The target was the phosphorelay protein LuxU from Vibrio.

Target sequence: MAESYLELTKLEQLKVQVGEAMFPTLLGLFKQELNEYREQLVGGDAEQIGRICHAIKGSAPSFGAKPLTQLATEMDLLFKSGRKEELQQQVPQLLEMLSNTEQGVNKLL

Starting antibody Fv, with heavy (HC) and light (LC) chains each numbered sequentially: VH: EVQLVESGGGLVKPGGSLRLSCAASGFDFGDYYMSWVRQTPEKRLEWVATIRRFDDKKYFPDSVQGRFTISRDNAKNSLYLQMNSLRAEDTAVYYCARGGGNSPTYGMHSWGQGTTVTVSS VL: DIVMTQTPLSLSVTPGQPASISCKSSQSLLNNGVYNALNWYLQKPGQSPQLLIYLAQYRASGVPDRFSGSGSGTDFTLKISRVEAEDVGVYYCLQTLQYPLTFGGGTKVEIK

The two are predicted to dock like this:
């Protein structure tokens, strides 16, 4: 389950790059971000959702969160294309992806 | 380069109101937590307000809750502090601060020069 | 509310000598068992506060390596291995674990 939401080779690369002391700290901070996004997406308007998706695109790849990154990229494109109803329709899937990614992070902590 | 410039301070009588502004540049303003921190004449630092990135959820200590309001205008890259029902203990230098990274947990990484508020009869 | 207690209130140091400042919290600042939400600031005379250390132990950009932070849970220390004239000012700790965000009372560092 963690393997399907987090690419372990990317996580090992991050661990080597930042060192063993910093790596758990970065994972904990990433977990905090994922939790915050779920709270913010409830009742968010299209601009808020778009900004969150852009933020996910920027941070999630470093943690190997490939399915989350792919979904956020698709949703960012919907936002930039002005397709606000379609963007809103994807929020339940994004919430589920955030939860599953966080569960994967929890198994590594 | 991150820049934060506060304005709007001045002398006001107890019970009065004042609106502080913070002009921001050098970063994507709506993507950051923004805070107001004040420094008393005794040089103590006191957190006053935070506005959360993306959804503008607002946080205040009990000492200012109900009297102060924080807001921002992302189109103008400006942060505001509306202060009502001012008291002598609100006398301070007010700093605008940007959070580090994506979370207030990283602390306040960039600070303005401050603007002085004096509440006196 | 988390109460932050700094000691000493002031510190007079001969240039080139070490300095140590303590910050104690009324509750643990350790988040998720992995990091401490404790930050250190220096306010030099006539200036705004500036970040020195974040998450108890990491130096902010441009901060010299003579500054180090340590501690976990409720007890935190900022050390200056060799105090220089430019290190004069007031040092503050700040907890960012939970609202309200709270500062320590400050420690004034002077040169003898």
């Amino acid at each position: 389950m963690a393997e399907s939401y987090l690419e372990l080779t990317k996580l090992e690369q991050l661990k080597v790059q930042v060192g063993e002391a910093m790596f758990p700290t970065l994972l904990g901070l990433f977990k905090q971000e994922l939790n915050e996004y779920r709270e913010q997406l409830v009742g968010g308007d299209a601009e808020q959702i778009g900004r969150i998706c852009h933020a996910i695109k920027g941070s999630a790849p470093s943690f190997g969160a490939k399915p989350l990154t792919q979904l956020a990229t698709e949703m960012d494109l919907l936002f930039k294309s002005g397709r606000k109803e379609e963007l809103q329709q994807q929020v339940p899937q994004l919430l589920e992806m955030l939860s599953n990614t966080e569960q994967g992070v929890n198994k590594l902590l | 380069e991150v820049q934060l410039v506060e304005s709007g301070g001045g002398l006001v009588k107890p019970g009065g109101s004042l609106r502080l502004s913070c002009a921001a540049s050098g970063f994507d303003f709506g993507d950051y937590y923004m805070s107001w921190v004040r420094q008393t004449p005794e040089k103590r630092l006191e957190w006053v307000a935070t506005i959360r990135r993306f959804d503008d959820k607002k946080y205040f200590p009990d000492s200012v809750q109900g009297r102060f309001t924080i807001s921002r205008d992302n189109a103008k890259n400006s942060l505001y502090l509306q202060m009502n029902s001012l008291r002598a203990e609100d006398t301070a230098v007010y700093y605008c601060a940007r959070g580090g990274g994506n979370s207030p947990t990283y602390g306040m990484h960039s600070w303005g020069q401050g603007t002085t508020v004096t509440v006196s009869s | 509310d988390i109460v932050m207690t700094q000691t000493p209130l002031s510190l007079s140091v001969t240039p080139g000598q070490p300095a140590s400042i303590s910050c104690k919290s009324s509750q643990s600042l350790l988040n998720n068992g992995v990091y401490n939400a404790l930050n250190w600031y220096l306010q030099k005379p006539g200036q705004s506060p500036q970040l020195l250390i974040y998450l108890a132990q990491y130096r902010a950009s441009g901060v010299p390596d003579r500054f180090s932070g340590s501690g976990s849970g409720t007890d935190f220390t900022l050390k200056i291995s060799r105090v220089e004239a430019e290190d004069v000012g007031v040092y503050y700790c700040l907890q960012t674990l939970q609202y309200p965000l709270t500062f320590g009372g400050g420690t004034k560092v002077e040169i003898k």

All structures and binding changes described here were predicted by computer, not observed.

## Mutant 1

HC Gly30 to Tyr was paired with HC Tyr33 to Ala. The glycine had grazed LuxU Arg51, while the tyrosine had packed against and hydrogen-bonded to LuxU Glu36. The pair left the predicted hold on the target far looser than the starting parent sequence's. No reliable pose emerged, but alanine could not have supplied that hydrogen bond.

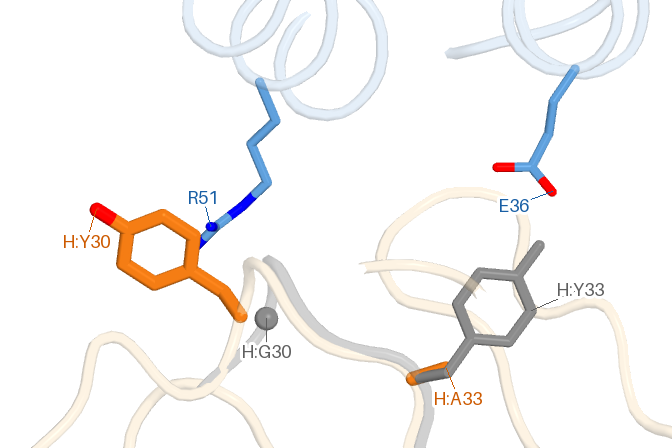
HC Gly30 to Tyr and Tyr33 to Ala near LuxU Glu36 and Arg51, with old side chains gray, new ones orange and target residues blue. Here and below, any dashes link polar atoms that lie close in one sampled model; the text counts only contacts that most of the models share.

## Mutant 2

HC Tyr33 and HC Arg53 both became His. Both had contacted LuxU Glu36, the arginine through a salt bridge, and the arginine had also hydrogen-bonded to LuxU Tyr37 and Gln40. Predicted affinity worsened sharply, and the pose was uncertain. Histidine, shorter and mostly neutral, probably served the glutamate poorly.

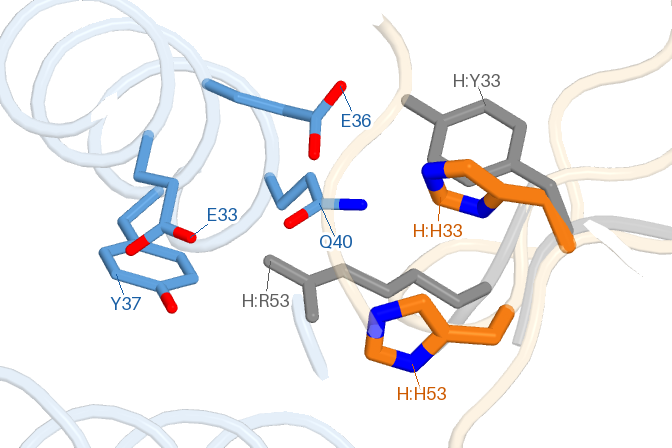
HC Tyr33 to His and Arg53 to His near LuxU Glu36, Tyr37 and Gln40.

## Mutant 3

HC Gly30 to Trp, Arg52 to Tyr and Ser103 to Ile came together. These positions had, respectively, brushed LuxU Arg51, salt-bridged LuxU Glu39 and hydrogen-bonded to LuxU Gln32. The set was a major downgrade to predicted binding. With no dependable pose, lost charge pairing and added bulk both remained suspects.

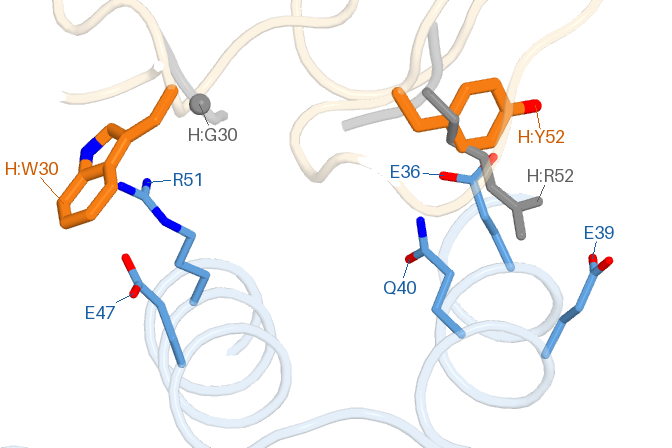
HC Arg52 to Tyr and Gly30 to Trp near LuxU Glu39, Gln40 and Arg51.

## Mutant 4

HC Asn102 to Leu and Ser103 to Gly replaced hydrogen-bond partners of LuxU Glu33 and Gln32, respectively. Modeling suggested that the binder gained affinity, and this became the parent sequence.

HC Leu102 packed against LuxU Leu29, Gln32 and Glu33. HC Gly103 made no lasting contact, but LC Asn31 picked up a hydrogen bond to LuxU Gln32. Covering the target's leucine with a nonpolar side chain may have outweighed the lost polar contacts.

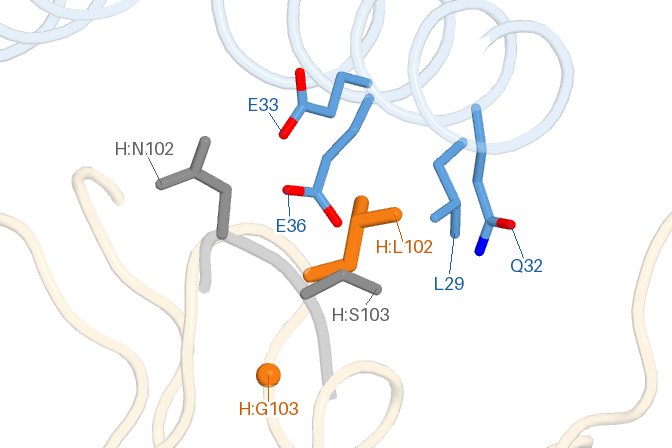
HC Asn102 to Leu and Ser103 to Gly beside LuxU Leu29, Gln32 and Glu33.

## Mutant 5

HC Tyr33 to Arg changed a partner of LuxU Glu36, and HC Phe54 to Leu removed a ring resting on LuxU Gln40, Arg51, Ile52 and Ala55. Computed affinity slipped.

HC Arg33 salt-bridged LuxU Glu36, but HC Arg53 switched from that residue to LuxU Glu33, so the new bridge seemingly just replaced an old one. HC Leu54 reached LuxU Tyr37 but no longer packed on the target's Arg51 or Ala55.

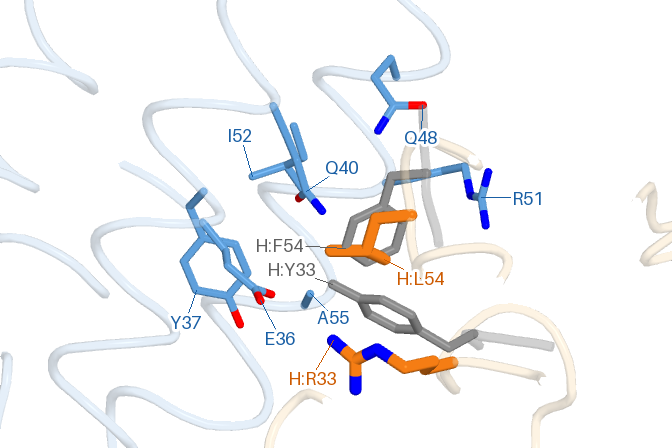
HC Tyr33 to Arg and Phe54 to Leu among LuxU Glu36, Gln40, Arg51 and Ile52.

## Mutant 6

HC Arg52 to Tyr returned, now with HC Asp55 to Gln. Both original residues had leaned on LuxU Gln40, and the arginine had paired with LuxU Glu39. The modeled grip was much weaker, with no trustworthy pose. A second loss involving HC Tyr52 suggested that the salt bridge mattered.

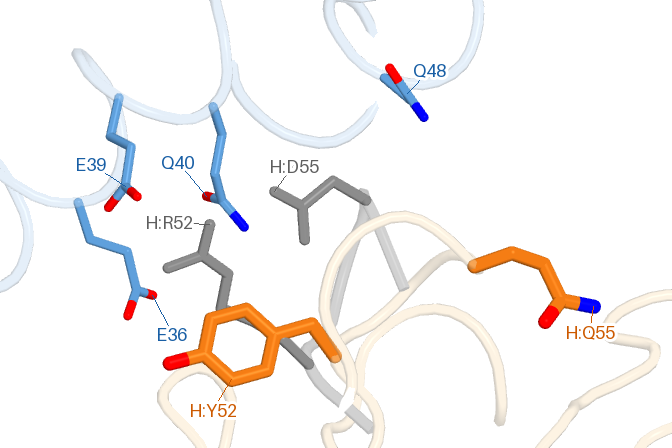
HC Arg52 to Tyr and Asp55 to Gln near LuxU Glu39 and Gln40.

## Mutant 7

This mutant combined HC Asp55 to Ser, HC Leu102 to Ile and LC Tyr58 to Gly. The aspartate had touched LuxU Gln40, and the leucine LuxU Leu29, Gln32 and Glu33. The tyrosine had packed on LuxU Met22 and hydrogen-bonded to LuxU Thr25. Predicted affinity fell steeply. The pose was unresolved, though deleting the ring plausibly cost packing.

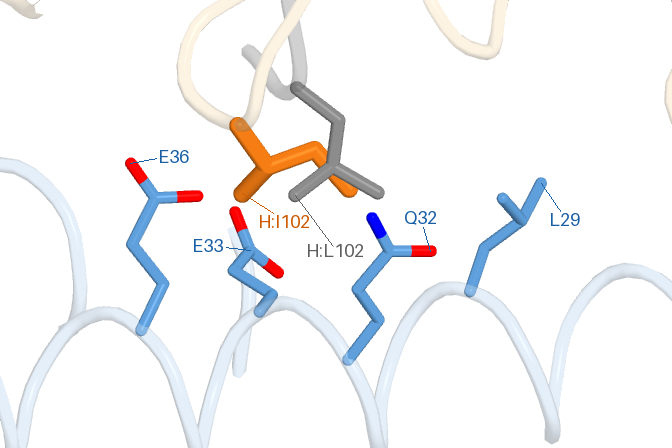
HC Leu102 to Ile beside LuxU Leu29, Gln32 and Glu33.

## Mutant 8

HC Arg53 to Gln altered the salt bridge partner of LuxU Glu36, while LC Val34 to Asp altered a residue lying against LuxU Pro24 and Thr25. The model rated this a severe downgrade and could not place the binder reliably. Removing a positive charge and adding a negative one probably suited this glutamate-rich surface badly.

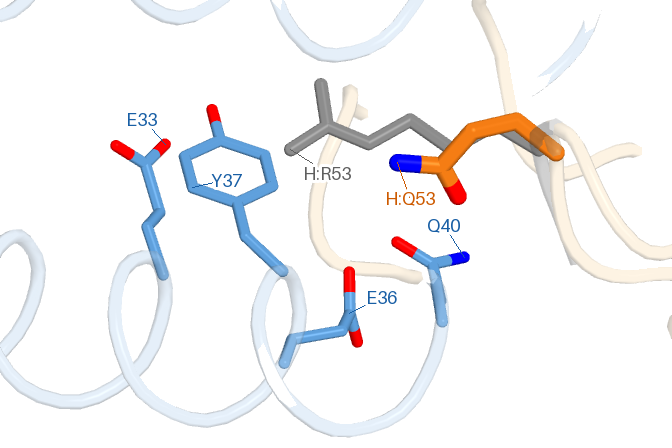
HC Arg53 to Gln near LuxU Glu33, Glu36, Tyr37 and Gln40.

## Mutant 9

LC Asn32 to Asp accompanied LC Tyr35 to Phe. The asparagine had lacked a steady contact, whereas the tyrosine had packed on LuxU Thr25 and Leu29 and hydrogen-bonded to LuxU Gln32. In the model, the binder gained affinity, and both substitutions entered the parent sequence.

LC Asp32 formed a salt bridge with LuxU Lys31, and LC Phe35 lay against LuxU Gly28, Leu29 and Gln32. The new charge pair may have helped, while the ring kept packing without its hydroxyl.

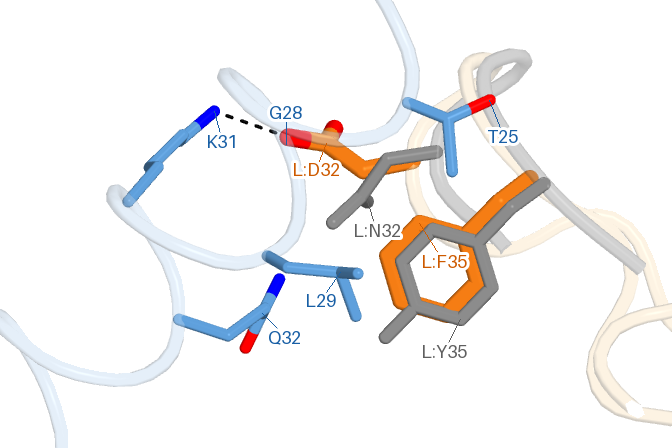
LC Asn32 to Asp and Tyr35 to Phe beside LuxU Gly28, Leu29, Lys31 and Gln32.

## Mutant 10

HC Asp55 to His and LC Tyr58 to Met changed the residues touching LuxU Gln40 and LuxU Met22 and Thr25, respectively. Expected affinity plunged. No convincing pose was available to show which substitution was responsible.

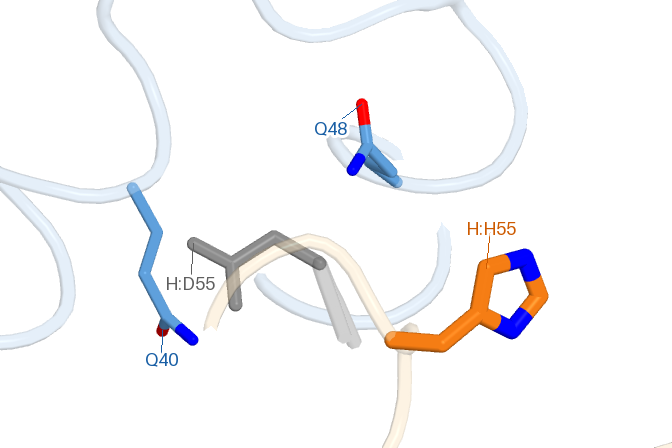
HC Asp55 to His near LuxU Gln40 and Gln48.

## Mutant 11

HC Asp31 to Trp, HC Gly101 to Ala and LC Phe35 to Ile were tested together. The aspartate had salt-bridged LuxU Arg51, the glycine had skimmed LuxU Glu36, and the phenylalanine had covered LuxU Gly28, Leu29 and Gln32. The predicted hold was far looser and the pose indeterminate. Losing a charge pair and a flat ring could each have contributed.

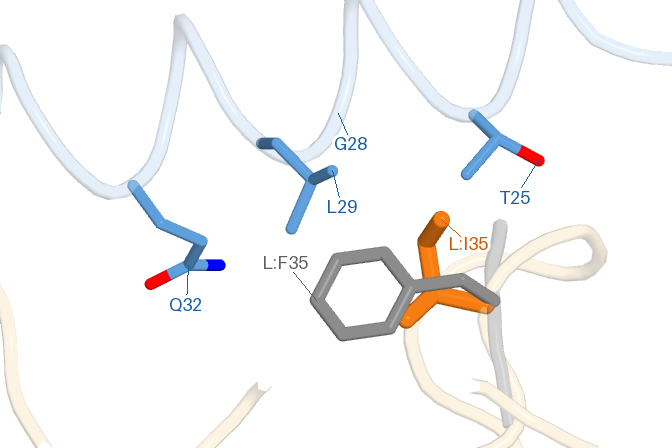
LC Phe35 to Ile near LuxU Gly28, Leu29 and Gln32.

## Mutant 12

LC Val34 to Tyr, Phe35 to Met and Tyr58 to Ser changed contacts with LuxU Leu109, the helix around LuxU Gly28, and LuxU Met22 and Thr25, respectively. Predicted affinity worsened.

LC Tyr34 added contacts with LuxU Pro24, Thr25 and Gly28. However, LC Met35 touched only LuxU Thr25 and Leu29, LC Ser58 hardly reached LuxU Met22, and LC Asn31 lost its hydrogen bond. One new ring apparently did not repay the loss of two.

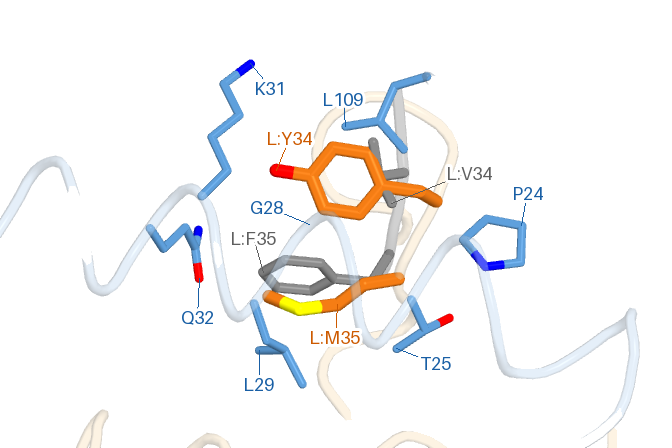
LC Val34 to Tyr and Phe35 to Met along LuxU Pro24, Thr25, Gly28 and Leu29.

## Mutant 13

HC Asp56 to Asn, HC Pro104 to Leu and LC Ala37 to Ser all replaced residues without a stable target contact. The trio was an upgrade to predicted binding and was carried forward.

Of the three, only HC Leu104 touched the target, packing on LuxU Leu29. HC Arg53 also gained a salt bridge to LuxU Glu33, while HC Leu102 and LC Phe35 stopped packing on LuxU Gln32. Extra nonpolar burial was a plausible reason, though no substitution was tested alone.

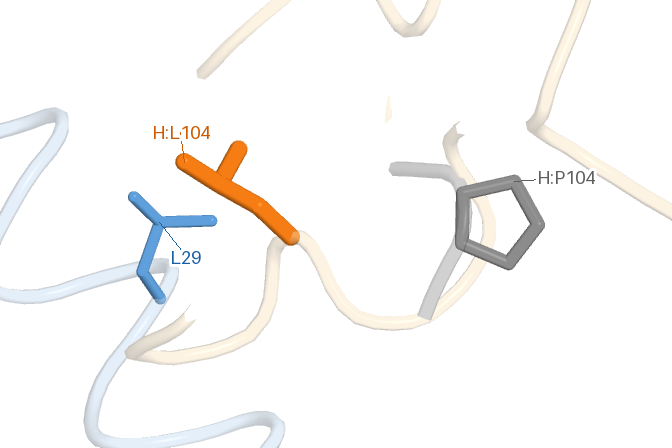
HC Pro104 to Leu beside LuxU Leu29.

## Mutant 14

HC Phe54 to Lys came with HC Tyr106 to Asp and LC Tyr58 to His. The phenylalanine had sat by LuxU Arg51 and Ile52, while the tyrosines had hydrogen-bonded to LuxU Glu36 and Thr25, respectively. Modeling suggested a heavy loss of affinity and gave no firm pose. Lysine near the target's Arg51 and aspartate near its Glu36 may both have been repelled.

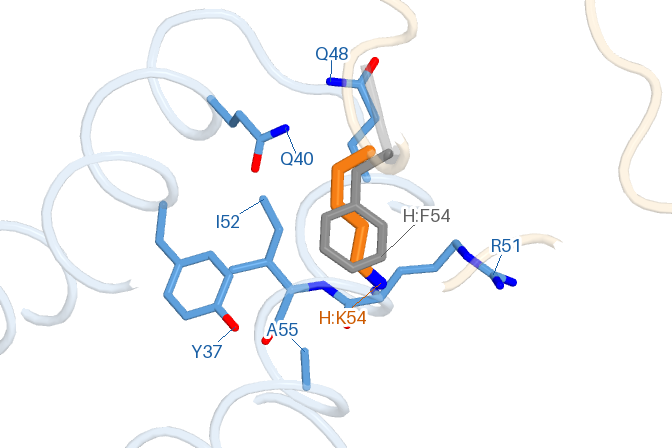
HC Phe54 to Lys near LuxU Gln40, Arg51, Ile52 and Ala55.

## Mutant 15

HC Gly103 to Asn was paired with LC Leu55 to Pro. By now the glycine made backbone hydrogen bonds with LuxU Gln32 and Glu33, and the leucine packed on LuxU Leu29. Computed affinity dropped.

HC Asn103 bonded only to LuxU Gln32, and LC Pro55 touched LuxU Thr25 instead of Leu29. Glycine may have allowed a closer approach to the helix, and uncovering the target's leucine probably also hurt.

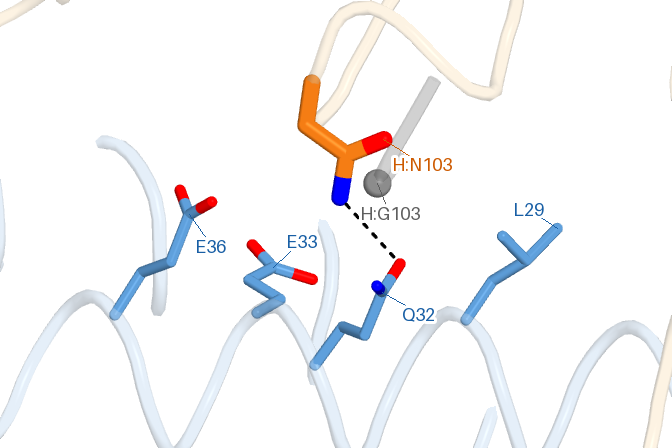
HC Gly103 to Asn beside LuxU Gln32 and Glu33.

## Mutant 16

HC Phe54 to Tyr added a hydroxyl to the ring against LuxU Gln40, Arg51, Ile52 and Ala55. LC Phe35 to Ser removed the ring over LuxU Thr25, Gly28 and Leu29. The modeled hold became much looser.

HC Tyr54 lost contact with LuxU Ala55, LC Ser35 only grazed LuxU Thr25, and HC Arg53 lost its bridge to LuxU Glu33. Reduced packing at both sites was the likely cost.

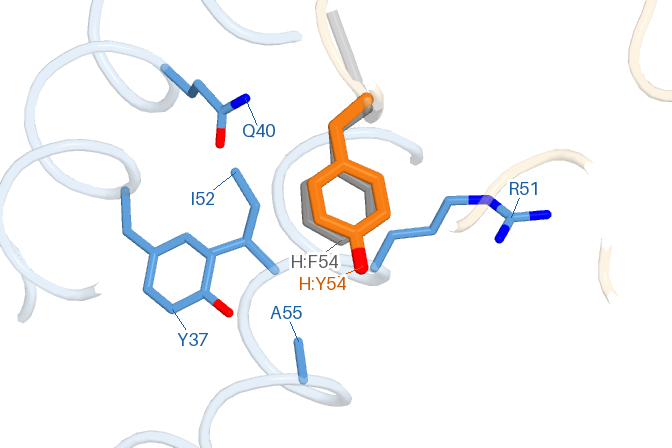
HC Phe54 to Tyr beside LuxU Gln40, Arg51, Ile52 and Ala55.

## Mutant 17

This mutant carried HC Gly30 to Asn, HC Leu102 to Pro and LC Tyr58 to Phe. The glycine had brushed LuxU Arg51, the leucine had packed on LuxU Leu29, Glu33 and Phe63, and the tyrosine had contacted LuxU Met22 and Thr25. Predicted affinity was roughly maintained, and the parent sequence stayed unchanged.

HC Asn30 packed on LuxU Arg51, and LC Phe58 lost its hydrogen bond but added LuxU Ala21. These gains may have offset the near absence of contact from HC Pro102.

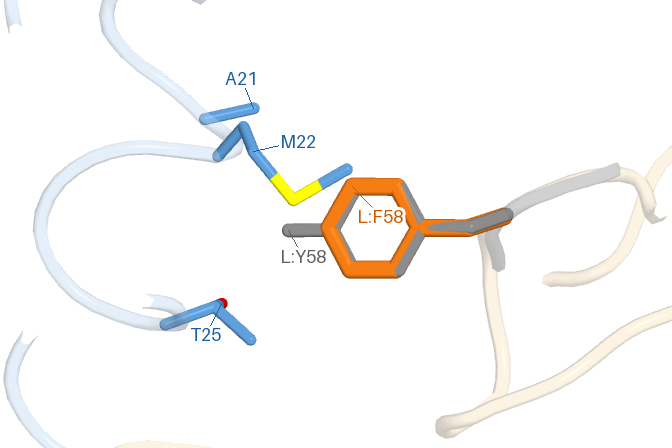
LC Tyr58 to Phe beside LuxU Ala21, Met22 and Thr25.

## What the predictions favor

The best design was mutant 13, predicted to bind far better than the start. It carried HC Asn56, Leu102, Gly103 and Leu104, with LC Asp32, Phe35 and Ser37.

Final sequence: VH: EVQLVESGGGLVKPGGSLRLSCAASGFDFGDYYMSWVRQTPEKRLEWVATIRRFDNKKYFPDSVQGRFTISRDNAKNSLYLQMNSLRAEDTAVYYCARGGGLGLTYGMHSWGQGTTVTVSS VL: DIVMTQTPLSLSVTPGQPASISCKSSQSLLNDGVFNSLNWYLQKPGQSPQLLIYLAQYRASGVPDRFSGSGSGTDFTLKISRVEAEDVGVYYCLQTLQYPLTFGGGTKVEIK

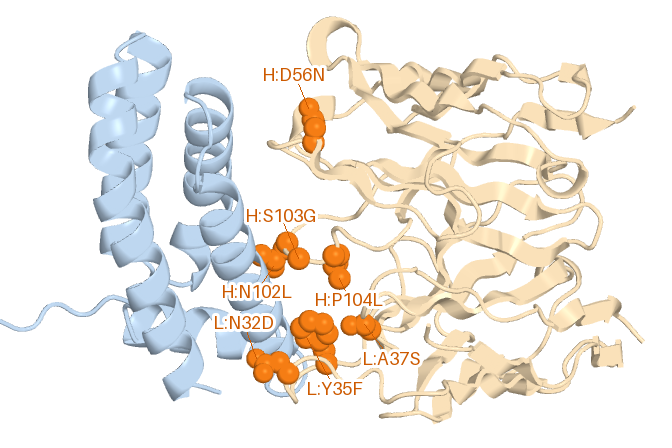
The final complex, with LuxU pale blue, the binder pale orange and substituted side chains as orange spheres.

Substitutions always came in groups, so preferences at single positions are inferences. The predictions favor matching LuxU's charges: HC Arg53 for its Glu33 and Glu36, HC Arg52 and Lys57 for its Glu39, HC Asp31 for its Arg51, and LC Asp32 for its Lys31. HC Tyr33 and Tyr106 add hydrogen bonds to the target's Glu36, and HC Asp55 rests on its Gln40.

They also favor nonpolar cover for LuxU Leu29, supplied by HC Leu102 and Leu104 and LC Phe35 and Leu55, with glycine at HC 103 close to the helix. Phenylalanine suits HC 54, against LuxU Ile52 and Ala55, and tyrosine or possibly phenylalanine suits LC 58, against LuxU Met22 and Thr25. The changes to avoid are stripping these rings, neutralizing the HC arginines and placing like charges opposite each other.